# Designing a minibinder for dipeptidase PepE

The target is dipeptidase PepE from Enterobacteriaceae.

Target sequence: MELLLLSNSTLPGKAWLEHALPLIANQLNGRRSAVFIPFAGVTQTWDEYTDKTAEVLAPLGINVTGIHRVADPLAAIEKAEIIIVGGGNTFQLLKESRERGLLAPMADRVKRGALYIGWSARSERAHV

Starting binder sequence: MKESIKKLVSDSAENLISEEFIDYMVKNILKIEEDEDLYYYGYETKDIKILAVIDKKDEEYYKN

A model of the two together, with the target as the first chain:
Amino acid sequence: MELLLLSNSTLPGKAWLEHALPLIANQLNGRRSAVFIPFAGVTQTWDEYTDKTAEVLAPLGINVTGIHRVADPLAAIEKAEIIIVGGGNTFQLLKESRERGLLAPMADRVKRGALYIGWSARSERAHV
Amino acid sequence: MKESIKKLVSDSAENLISEEFIDYMVKNILKIEEDEDLYYYGYETKDIKILAVIDKKDEEYYKN
């Protein structure tokens, strides 16, 4: 199981997630396909959060799919090489993820070798 | 220092690792690198690899 956790999504004077890009690139190990979990987002729509994440990670060769946009979320998680969880409202994140049955599938996928990337709610709250 | 890591892991990866393991991991995690703005903490066994990247301002927050 591999976890990359960031307390902050933006550093002063840098673009959103800019400081994380070298760290992500260093841990990719040939992984390219990602699912993004946007449910913590409260300051932007889930589509906006997903699109922002996809744009930032595209230069690394990562393909990002928002889990809320797919017809079969469980199949998408099972196939994902990377699982990305955006920060924000942690209660909303857990509530939506549990109601959609995603918690166990995500945990199982990461235990079987998907890279997990997450940043904290404090990082998102700083932009409110 | 250790409180900020515990909070980060609890906030961002609670579903993946138990509270018992979080406490154990925090006691054994090592600072592996530091730059002007960030601390980098690493924990690695044969089964798990964690890189926790902590904003130094978040460390000051937890010292109070």
């Amino acid at each position: 199981m591999e976890l990359l956790l960031l307390s902050n999504s933006t550093l002063p004077g840098k673009a959103w997630l800019e400081h994380a890009l070298p760290l992500i690139a260093n841990q990719l190990n040939g992984r390219r396909s990602a699912v993004f979990i946007p449910f913590a987002g409260v300051t932007q729509t889930w589509d906006e959060y997903t699109d922002k994440t996809a744009e930032v990670l595209a230069p690394l060769g990562i393909n990002v799919t928002g889990i809320h946009r797919v017809a079969d979320p469980l199949a998408a998680i099972e196939k994902a090489e990377i699982i990305i969880v955006g920060g924000g409202n942690t209660f909303q994140l857990l509530k939506e993820s549990r109601e959609r049955g995603l918690l166990a599938p995500m945990a199982d996928r990461v235990k079987r070798g998907a890279l997990y990337i997450g940043w904290s709610a404090r990082s998102e709250r700083a932009h409110v | 220092m250790k409180e900020s890591i515990k909070k980060l892991v609890s906030d961002s990866a609670e579903n993946l690792i138990s509270e018992e393991f979080i406490d154990y991991m925090v006691k054994n995690i090592l600072k592996i690198e530091e730059d002007e703005d960030l601390y980098y903490y690493g924990y690695e066994t044969k089964d798990i690899k964690i890189l926790a990247v902590i904003d130094k301002k978040d460390e000051e927050y937890y010292k109070n």

Every structure and binding effect here is computed, not measured.

## Step 1: tyrosine 62 to phenylalanine

Q: What would you expect from this replacement in the binder's third helix?

A: Expect roughly unchanged binding. Tyr62 only grazes target Arg122, and Phe62, lacking the hydroxyl, has no steady partner, so there seems little to lose here. The starting design remains the template, the best design so far, on which each step builds.

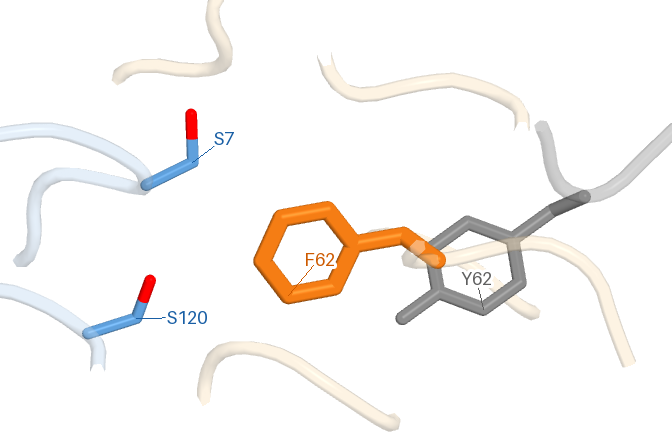
Tyrosine 62 to phenylalanine near target Ser7 and Ser120, with the old binder laid onto the new pose (old side chain gray, new orange, target residues blue). Each close-up shows one of several predicted models, with close polar atoms joined by dashes; the description keeps to bonds found in a majority of the models.

## Step 2: valine 9 to tryptophan and aspartate 37 to leucine

Q: Is the binder improved by these replacements in its first helix and a loop?

A: It appears not; predicted binding worsens. Val9 rests against target Leu5, and the larger Trp9 reaches Leu3 too, but binder Ala13 loses Leu5. Leu37 only brushes target Leu11, which Asp37 lay against. The bulky ring may unsettle its neighbors, though neither replacement is isolated. Both are dropped.

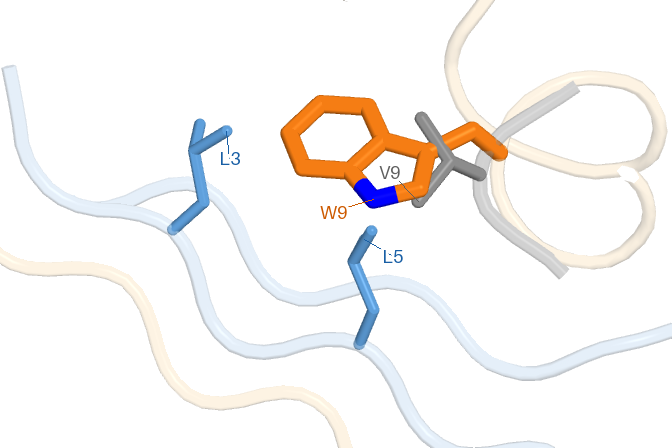
Valine 9 to tryptophan beside target Leu3 and Leu5.

## Step 3: serine 12 to threonine and isoleucine 50 to valine

Q: Assume these enter the binder's first helix and third strand. Is binding predicted to drop?

A: No, it's predicted to rise. Thr12 keeps serine's backbone hydrogen bond to target Tyr116 and its contact with Gly118, and adds target Trp119 and Ser120. Val50 meets target Leu3 as Ile50 does. Threonine's extra methyl may fill a gap, but the credit belongs to the pair, and both join the template.

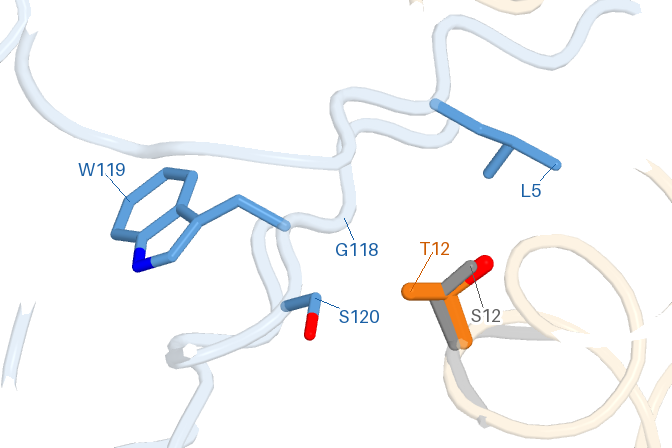
Serine 12 to threonine among target Leu5, Gly118, Trp119 and Ser120.

## Step 4: isoleucine 5 to valine

Q: How does this replacement in the binder's first helix alter the interaction?

A: It leaves the predicted interaction about the same. Neither side chain has a lasting contact with the target, which probably explains why trimming a carbon matters little. The template keeps Ile5.

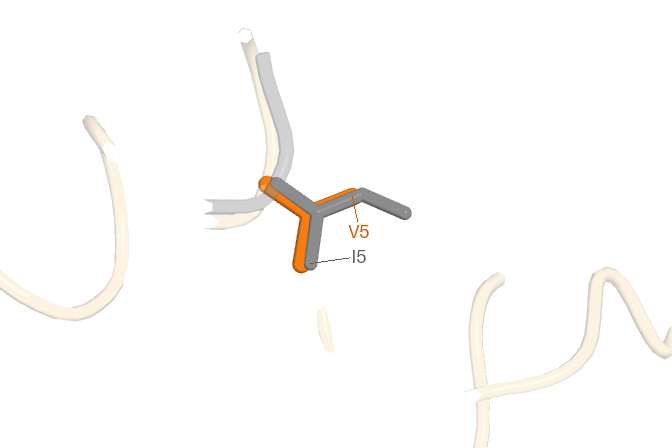
Isoleucine 5 to valine, with no target residue close enough to draw.

## Step 5: alanine 52 to valine

Q: What would you expect from this larger side chain on the binder's third strand?

A: Expect roughly unchanged binding. Ala52 skims target Leu5, and Val52 does no more despite its branching. The template stands.

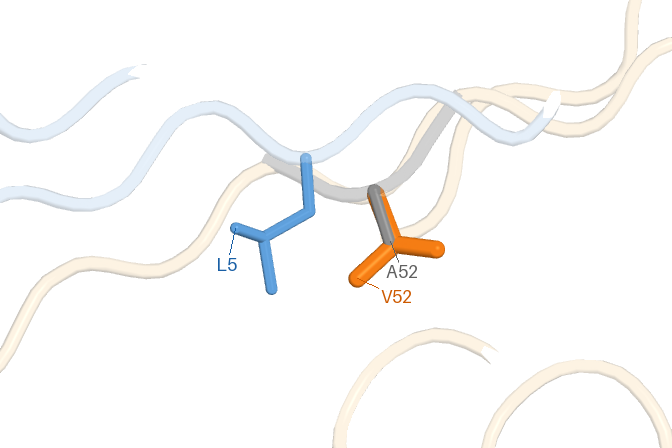
Alanine 52 to valine next to target Leu5.

## Step 6: alanine 52 to isoleucine and tyrosine 61 to glutamine

Q: Is the binder improved by these replacements in its third strand and third helix?

A: It appears not; the prediction hardly changes. Ile52 settles against target Leu5, while Gln61 gives up tyrosine's contact with target Arg122 and just grazes Arg125. A gain and a loss may cancel. Neither is kept.

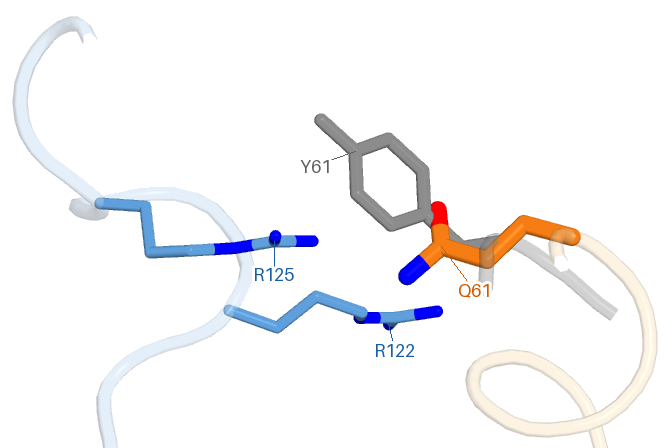
Tyrosine 61 to glutamine near target Arg122 and Arg125.

## Step 7: leucine 38 to phenylalanine and alanine 52 to arginine

Q: Assume these enter the binder's second and third strands. Is binding predicted to drop?

A: Yes, it's predicted to drop sharply. The variant cannot be placed reliably, so its contacts are unknown. In the template, Leu38 fits against target Leu11 and His19, and Ala52 lies near target Leu5. A rigid ring might crowd the first site, or a long charged chain might disrupt the second. Both are discarded.

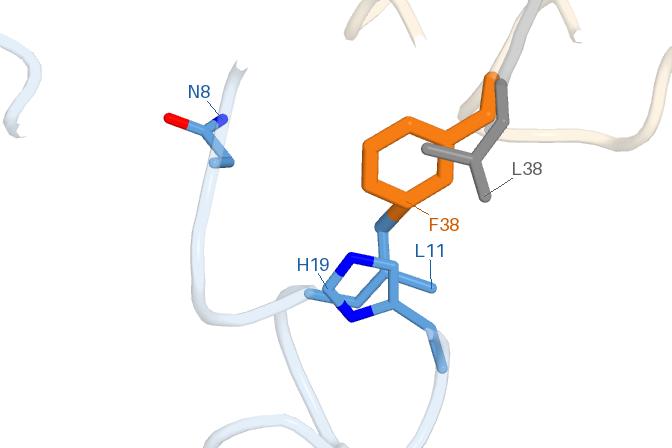
Leucine 38 to phenylalanine with target Asn8, Leu11 and His19.

## Step 8: leucine 38 to tryptophan and aspartate 47 to glutamate

Q: How do these replacements, in the binder's second strand and a loop, alter the interaction?

A: The modelled interaction is diminished. Trp38 keeps target Leu11 and His19 and adds Asn8, while Glu47 preserves the backbone hydrogen bond with target Met1. However, binder Val53 loses target Leu23, and binder Asp58 no longer rests against target Ser7. As in step 7, a ring at position 38 may be too bulky. The template is unchanged.

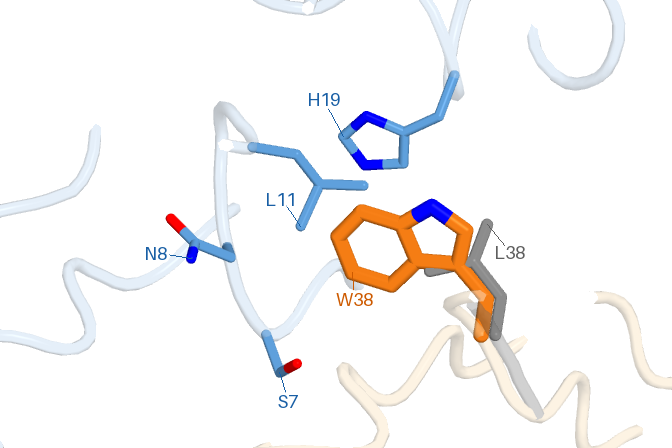
Leucine 38 to tryptophan with target Ser7, Asn8, Leu11 and His19.

## Step 9: aspartate 37 to glutamine and aspartate 47 to glutamate

Q: What would you expect from these two replacements in the binder's loops?

A: Expect stronger binding, probably. Gln37 trades aspartate's contact with target Leu11 for a light touch on Leu11 and Pro12, and Glu47 keeps the backbone bond to target Met1. Elsewhere, binder Ala13 gains target Tyr116 and binder Leu16 gains target Leu103 and Met106, while some contacts with target Leu5 and Leu6 lapse. The local contacts don't explain the gain. Both replacements join the template.

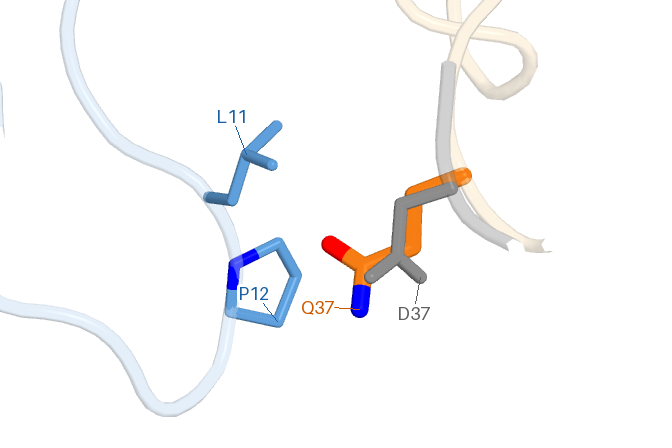
Aspartate 37 to glutamine beside target Leu11 and Pro12.

## Step 10: aspartate 55 to alanine

Q: Is the binder improved by this replacement in its third strand?

A: It appears so; predicted binding strengthens. Ala55 loses aspartate's hydrogen bond and contact with target Asn8 but keeps the backbone bond to Ser7. Binder Leu38, Ile54 and Lys57 gain contact with target His19, Ser7 and Pro12, respectively. A small neutral side chain may let the region settle closer and avoid the cost of burying a charge. The template takes Ala55.

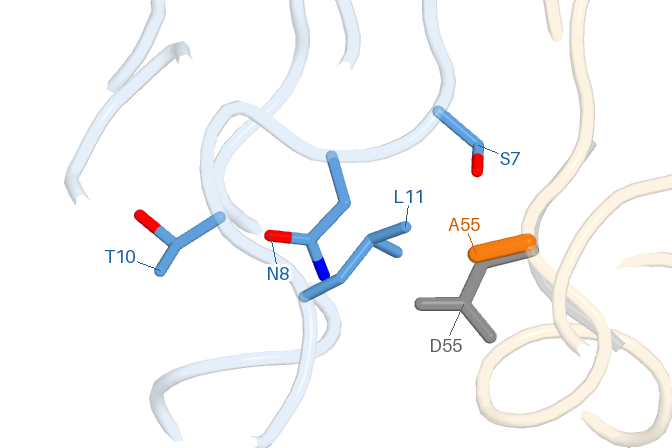
Aspartate 55 to alanine near target Ser7, Asn8, Thr10 and Leu11.

## Step 11: aspartate 11 to glutamine and tyrosine 62 to phenylalanine

Q: Assume these enter the binder's first and third helices. Is binding predicted to drop?

A: Yes, it's predicted to drop. Asp11 brushes target Thr90, Ser120 and Arg122, and Gln11 only Ser120. Phe62 lies against target Ser7, as Tyr62 now does. The binder loop spanning Ala13 to Leu16 changes partners, with Ala13 leaving target Tyr116 for Leu5 and Asn15 leaving target Leu94 for Leu103. That shift may be the cost. Neither replacement is kept.

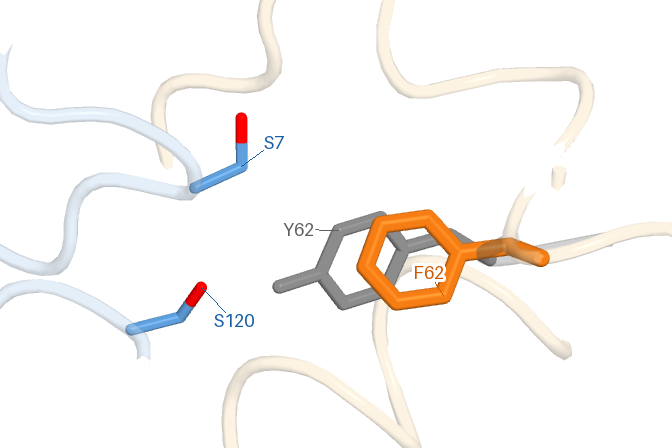
Tyrosine 62 to phenylalanine beside target Ser7 and Ser120.

## Step 12: aspartate 11 to glutamine and tyrosine 40 to isoleucine

Q: How do these replacements, in the binder's first helix and second strand, alter the interaction?

A: The predicted interaction is greatly diminished. No trustworthy arrangement of the complex emerges. The template's Tyr40 covers target Leu23, and the shorter isoleucine may fail to do so, though Gln11 could share the blame. The template stands.

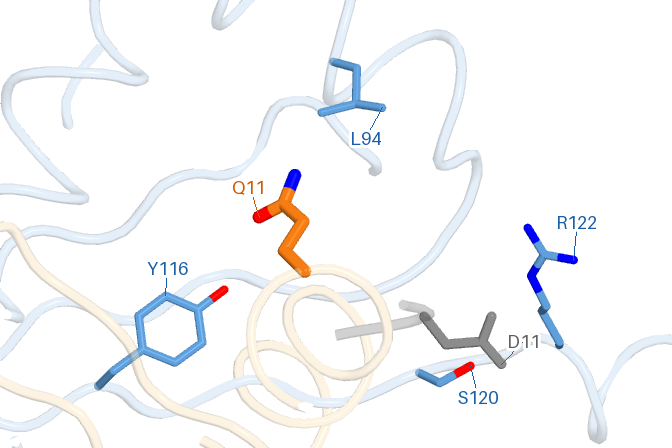
Aspartate 11 to glutamine near target Leu94, Tyr116, Ser120 and Arg122, with the variant laid onto the earlier design's pose.

## Step 13: valine 9 to lysine

Q: What would you expect from this replacement in the binder's first helix?

A: Expect much weaker binding. Val9 makes a hydrophobic contact with target Leu5, whereas Lys9 finds no steady partner. A charged side chain probably suits this nonpolar patch poorly. The template keeps Val9.

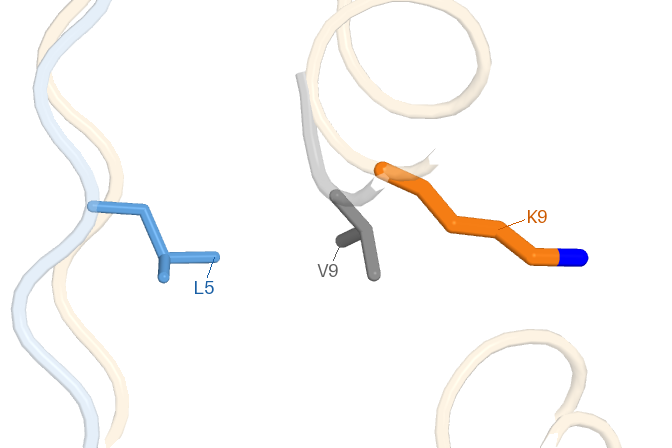
Valine 9 to lysine near target Leu5.

## Step 14: isoleucine 48 to valine and isoleucine 54 to leucine

Q: Is the binder improved by these two replacements in its third strand?

A: It appears not; predicted binding worsens greatly. Val48 meets target Met1 more fully than Ile48 does, but Leu54 loosens isoleucine's contact with target Ser7, and binder Leu8 loses target Leu5. Leucine generally favors strands less than isoleucine, which may contribute, but the contacts don't clearly explain so large a fall. Both are dropped.

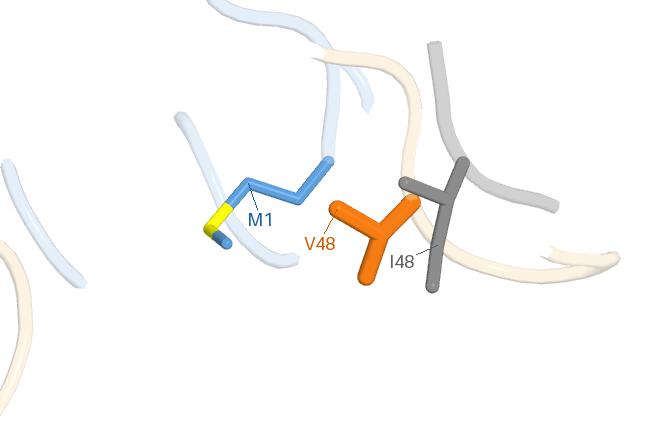
Isoleucine 48 to valine next to target Met1.

## Step 15: tyrosine 62 to phenylalanine

Q: Assume this third-helix replacement is made alone in the current template. Is binding predicted to drop?

A: Yes, it's predicted to drop. Tyr62 rests against target Ser7, while Phe62 merely skims target Arg122, and the binder's Ala13 loop shifts as in step 11. The same replacement is neutral in step 1, so the hydroxyl may matter only once the ring is seated on the target. Tyr62 stays.

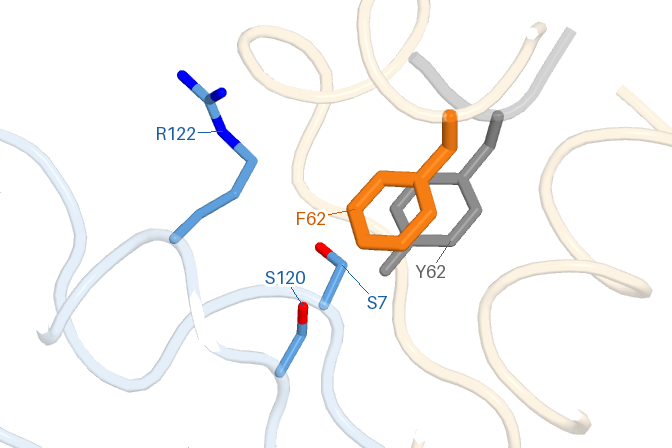
Tyrosine 62 to phenylalanine with target Ser7, Ser120 and Arg122.

## Step 16: lysine 49 to histidine

Q: How does this replacement in the binder's third strand alter the interaction?

A: The computed interaction is diminished. His49 keeps the backbone pairing with target Met1 and Leu3, but loses lysine's contacts with target Glu2 and Gln27, including a hydrogen bond to Gln27. Lysine's reach and positive charge probably suit the acidic Glu2 better. The template keeps Lys49.

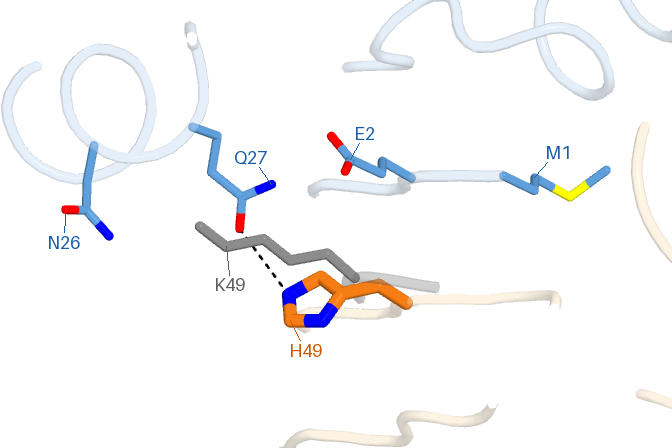
Lysine 49 to histidine among target Met1, Glu2, Asn26 and Gln27.

## Step 17: aspartate 11 to glutamine and lysine 57 to glutamate

Q: What would you expect from these replacements in the binder's first and third helices?

A: Expect weaker binding, likely. Gln11 exchanges aspartate's faint contacts for a hydrogen bond to target Ser120 and contact with Arg125. Glu57 meets target Pro12 as Lys57 does, and binder Asp58 gains a salt bridge with target Arg122. These gains leave the decline unexplained. Neither replacement is kept.

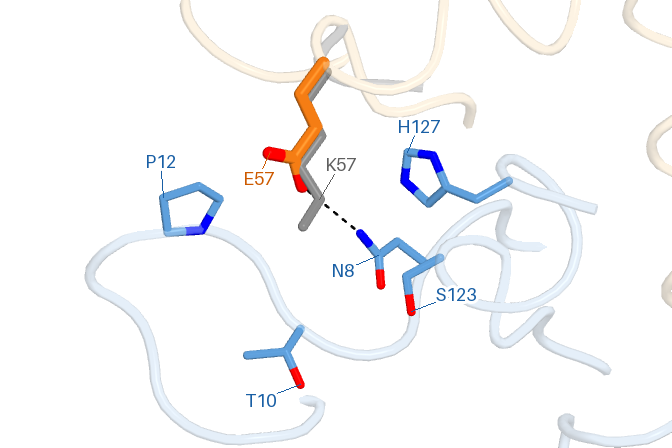
Lysine 57 to glutamate near target Asn8, Thr10, Pro12, Ser123 and His127.

## Step 18: leucine 51 to phenylalanine and tyrosine 61 to phenylalanine

Q: Is the binder improved by these replacements in its third strand and third helix?

A: It appears not; predicted binding is far worse. Phe51 retains leucine's backbone pairing and its contacts with target Leu4 and Leu23. Phe61, without a hydroxyl, loses the hydrogen bond to target Arg122 and moves to Arg125. That loss or crowding at position 51 could be responsible. Both are discarded.

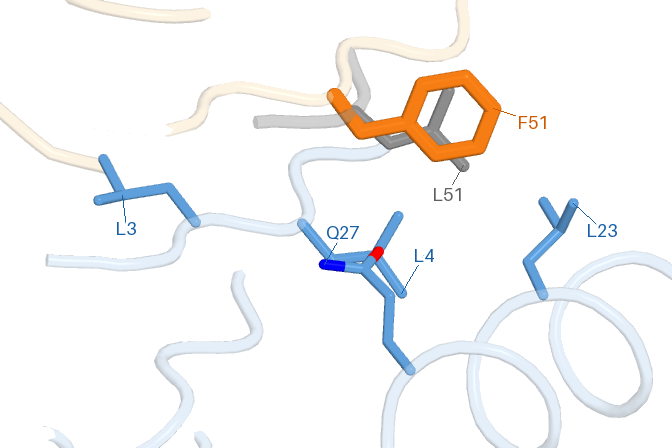
Leucine 51 to phenylalanine among target Leu3, Leu4, Leu23 and Gln27.

## The best design

The final template carries serine 12 to threonine, aspartate 37 to glutamine, aspartate 47 to glutamate, isoleucine 50 to valine and aspartate 55 to alanine. It is predicted to bind far better than the start, with a confidently modelled interface.

Final sequence: MKESIKKLVSDTAENLISEEFIDYMVKNILKIEEDEQLYYYGYETKEIKVLAVIAKKDEEYYKN

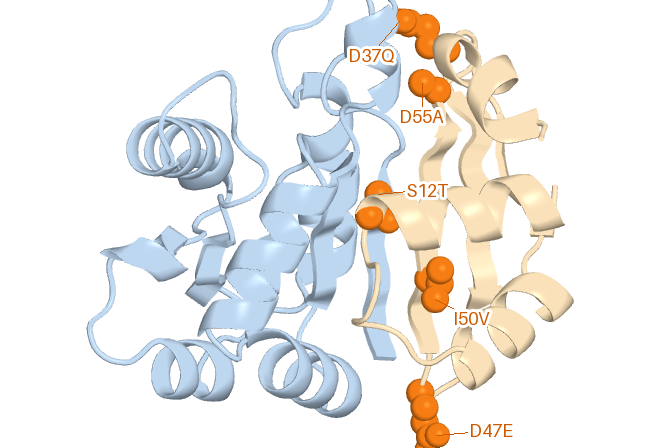
The final complex, with the target pale blue, the binder pale orange and side chains that differ from the start as orange spheres.

## What this target wants from a binder

The predictions favor a binder strand whose backbone, from Glu47 to Ala55, pairs with target Met1 through Ser7. They favor a long, positive Lys49 by target Glu2 and a small Ala55, with aliphatic Val50, Leu51, Val53 and Ile54 between them.

Around that strand, the favored design sets nonpolar groups against the target's leucines: binder Leu8 and Val9 on Leu5, binder Leu16 on Leu103, binder Leu38 on Leu11 and binder Tyr40 on Leu23. Binder Thr12 fits along target Gly118 to Ser120. At the polar end, binder Asp58 hydrogen-bonds to target Ser7, Asn8 and Ser123, while binder Tyr61 and Tyr62 meet target Arg122 and Ser7, respectively.

The predictions argue directly against lysine at binder position 9, histidine at 49 and, in the final template, phenylalanine at 62. Rings at 9, 38 or 51, glutamine at 11, isoleucine at 40, valine at 48, leucine at 54 and phenylalanine at 61 are also suspect, though each is seen only in a pair. Added contacts alone do not ensure better predicted binding.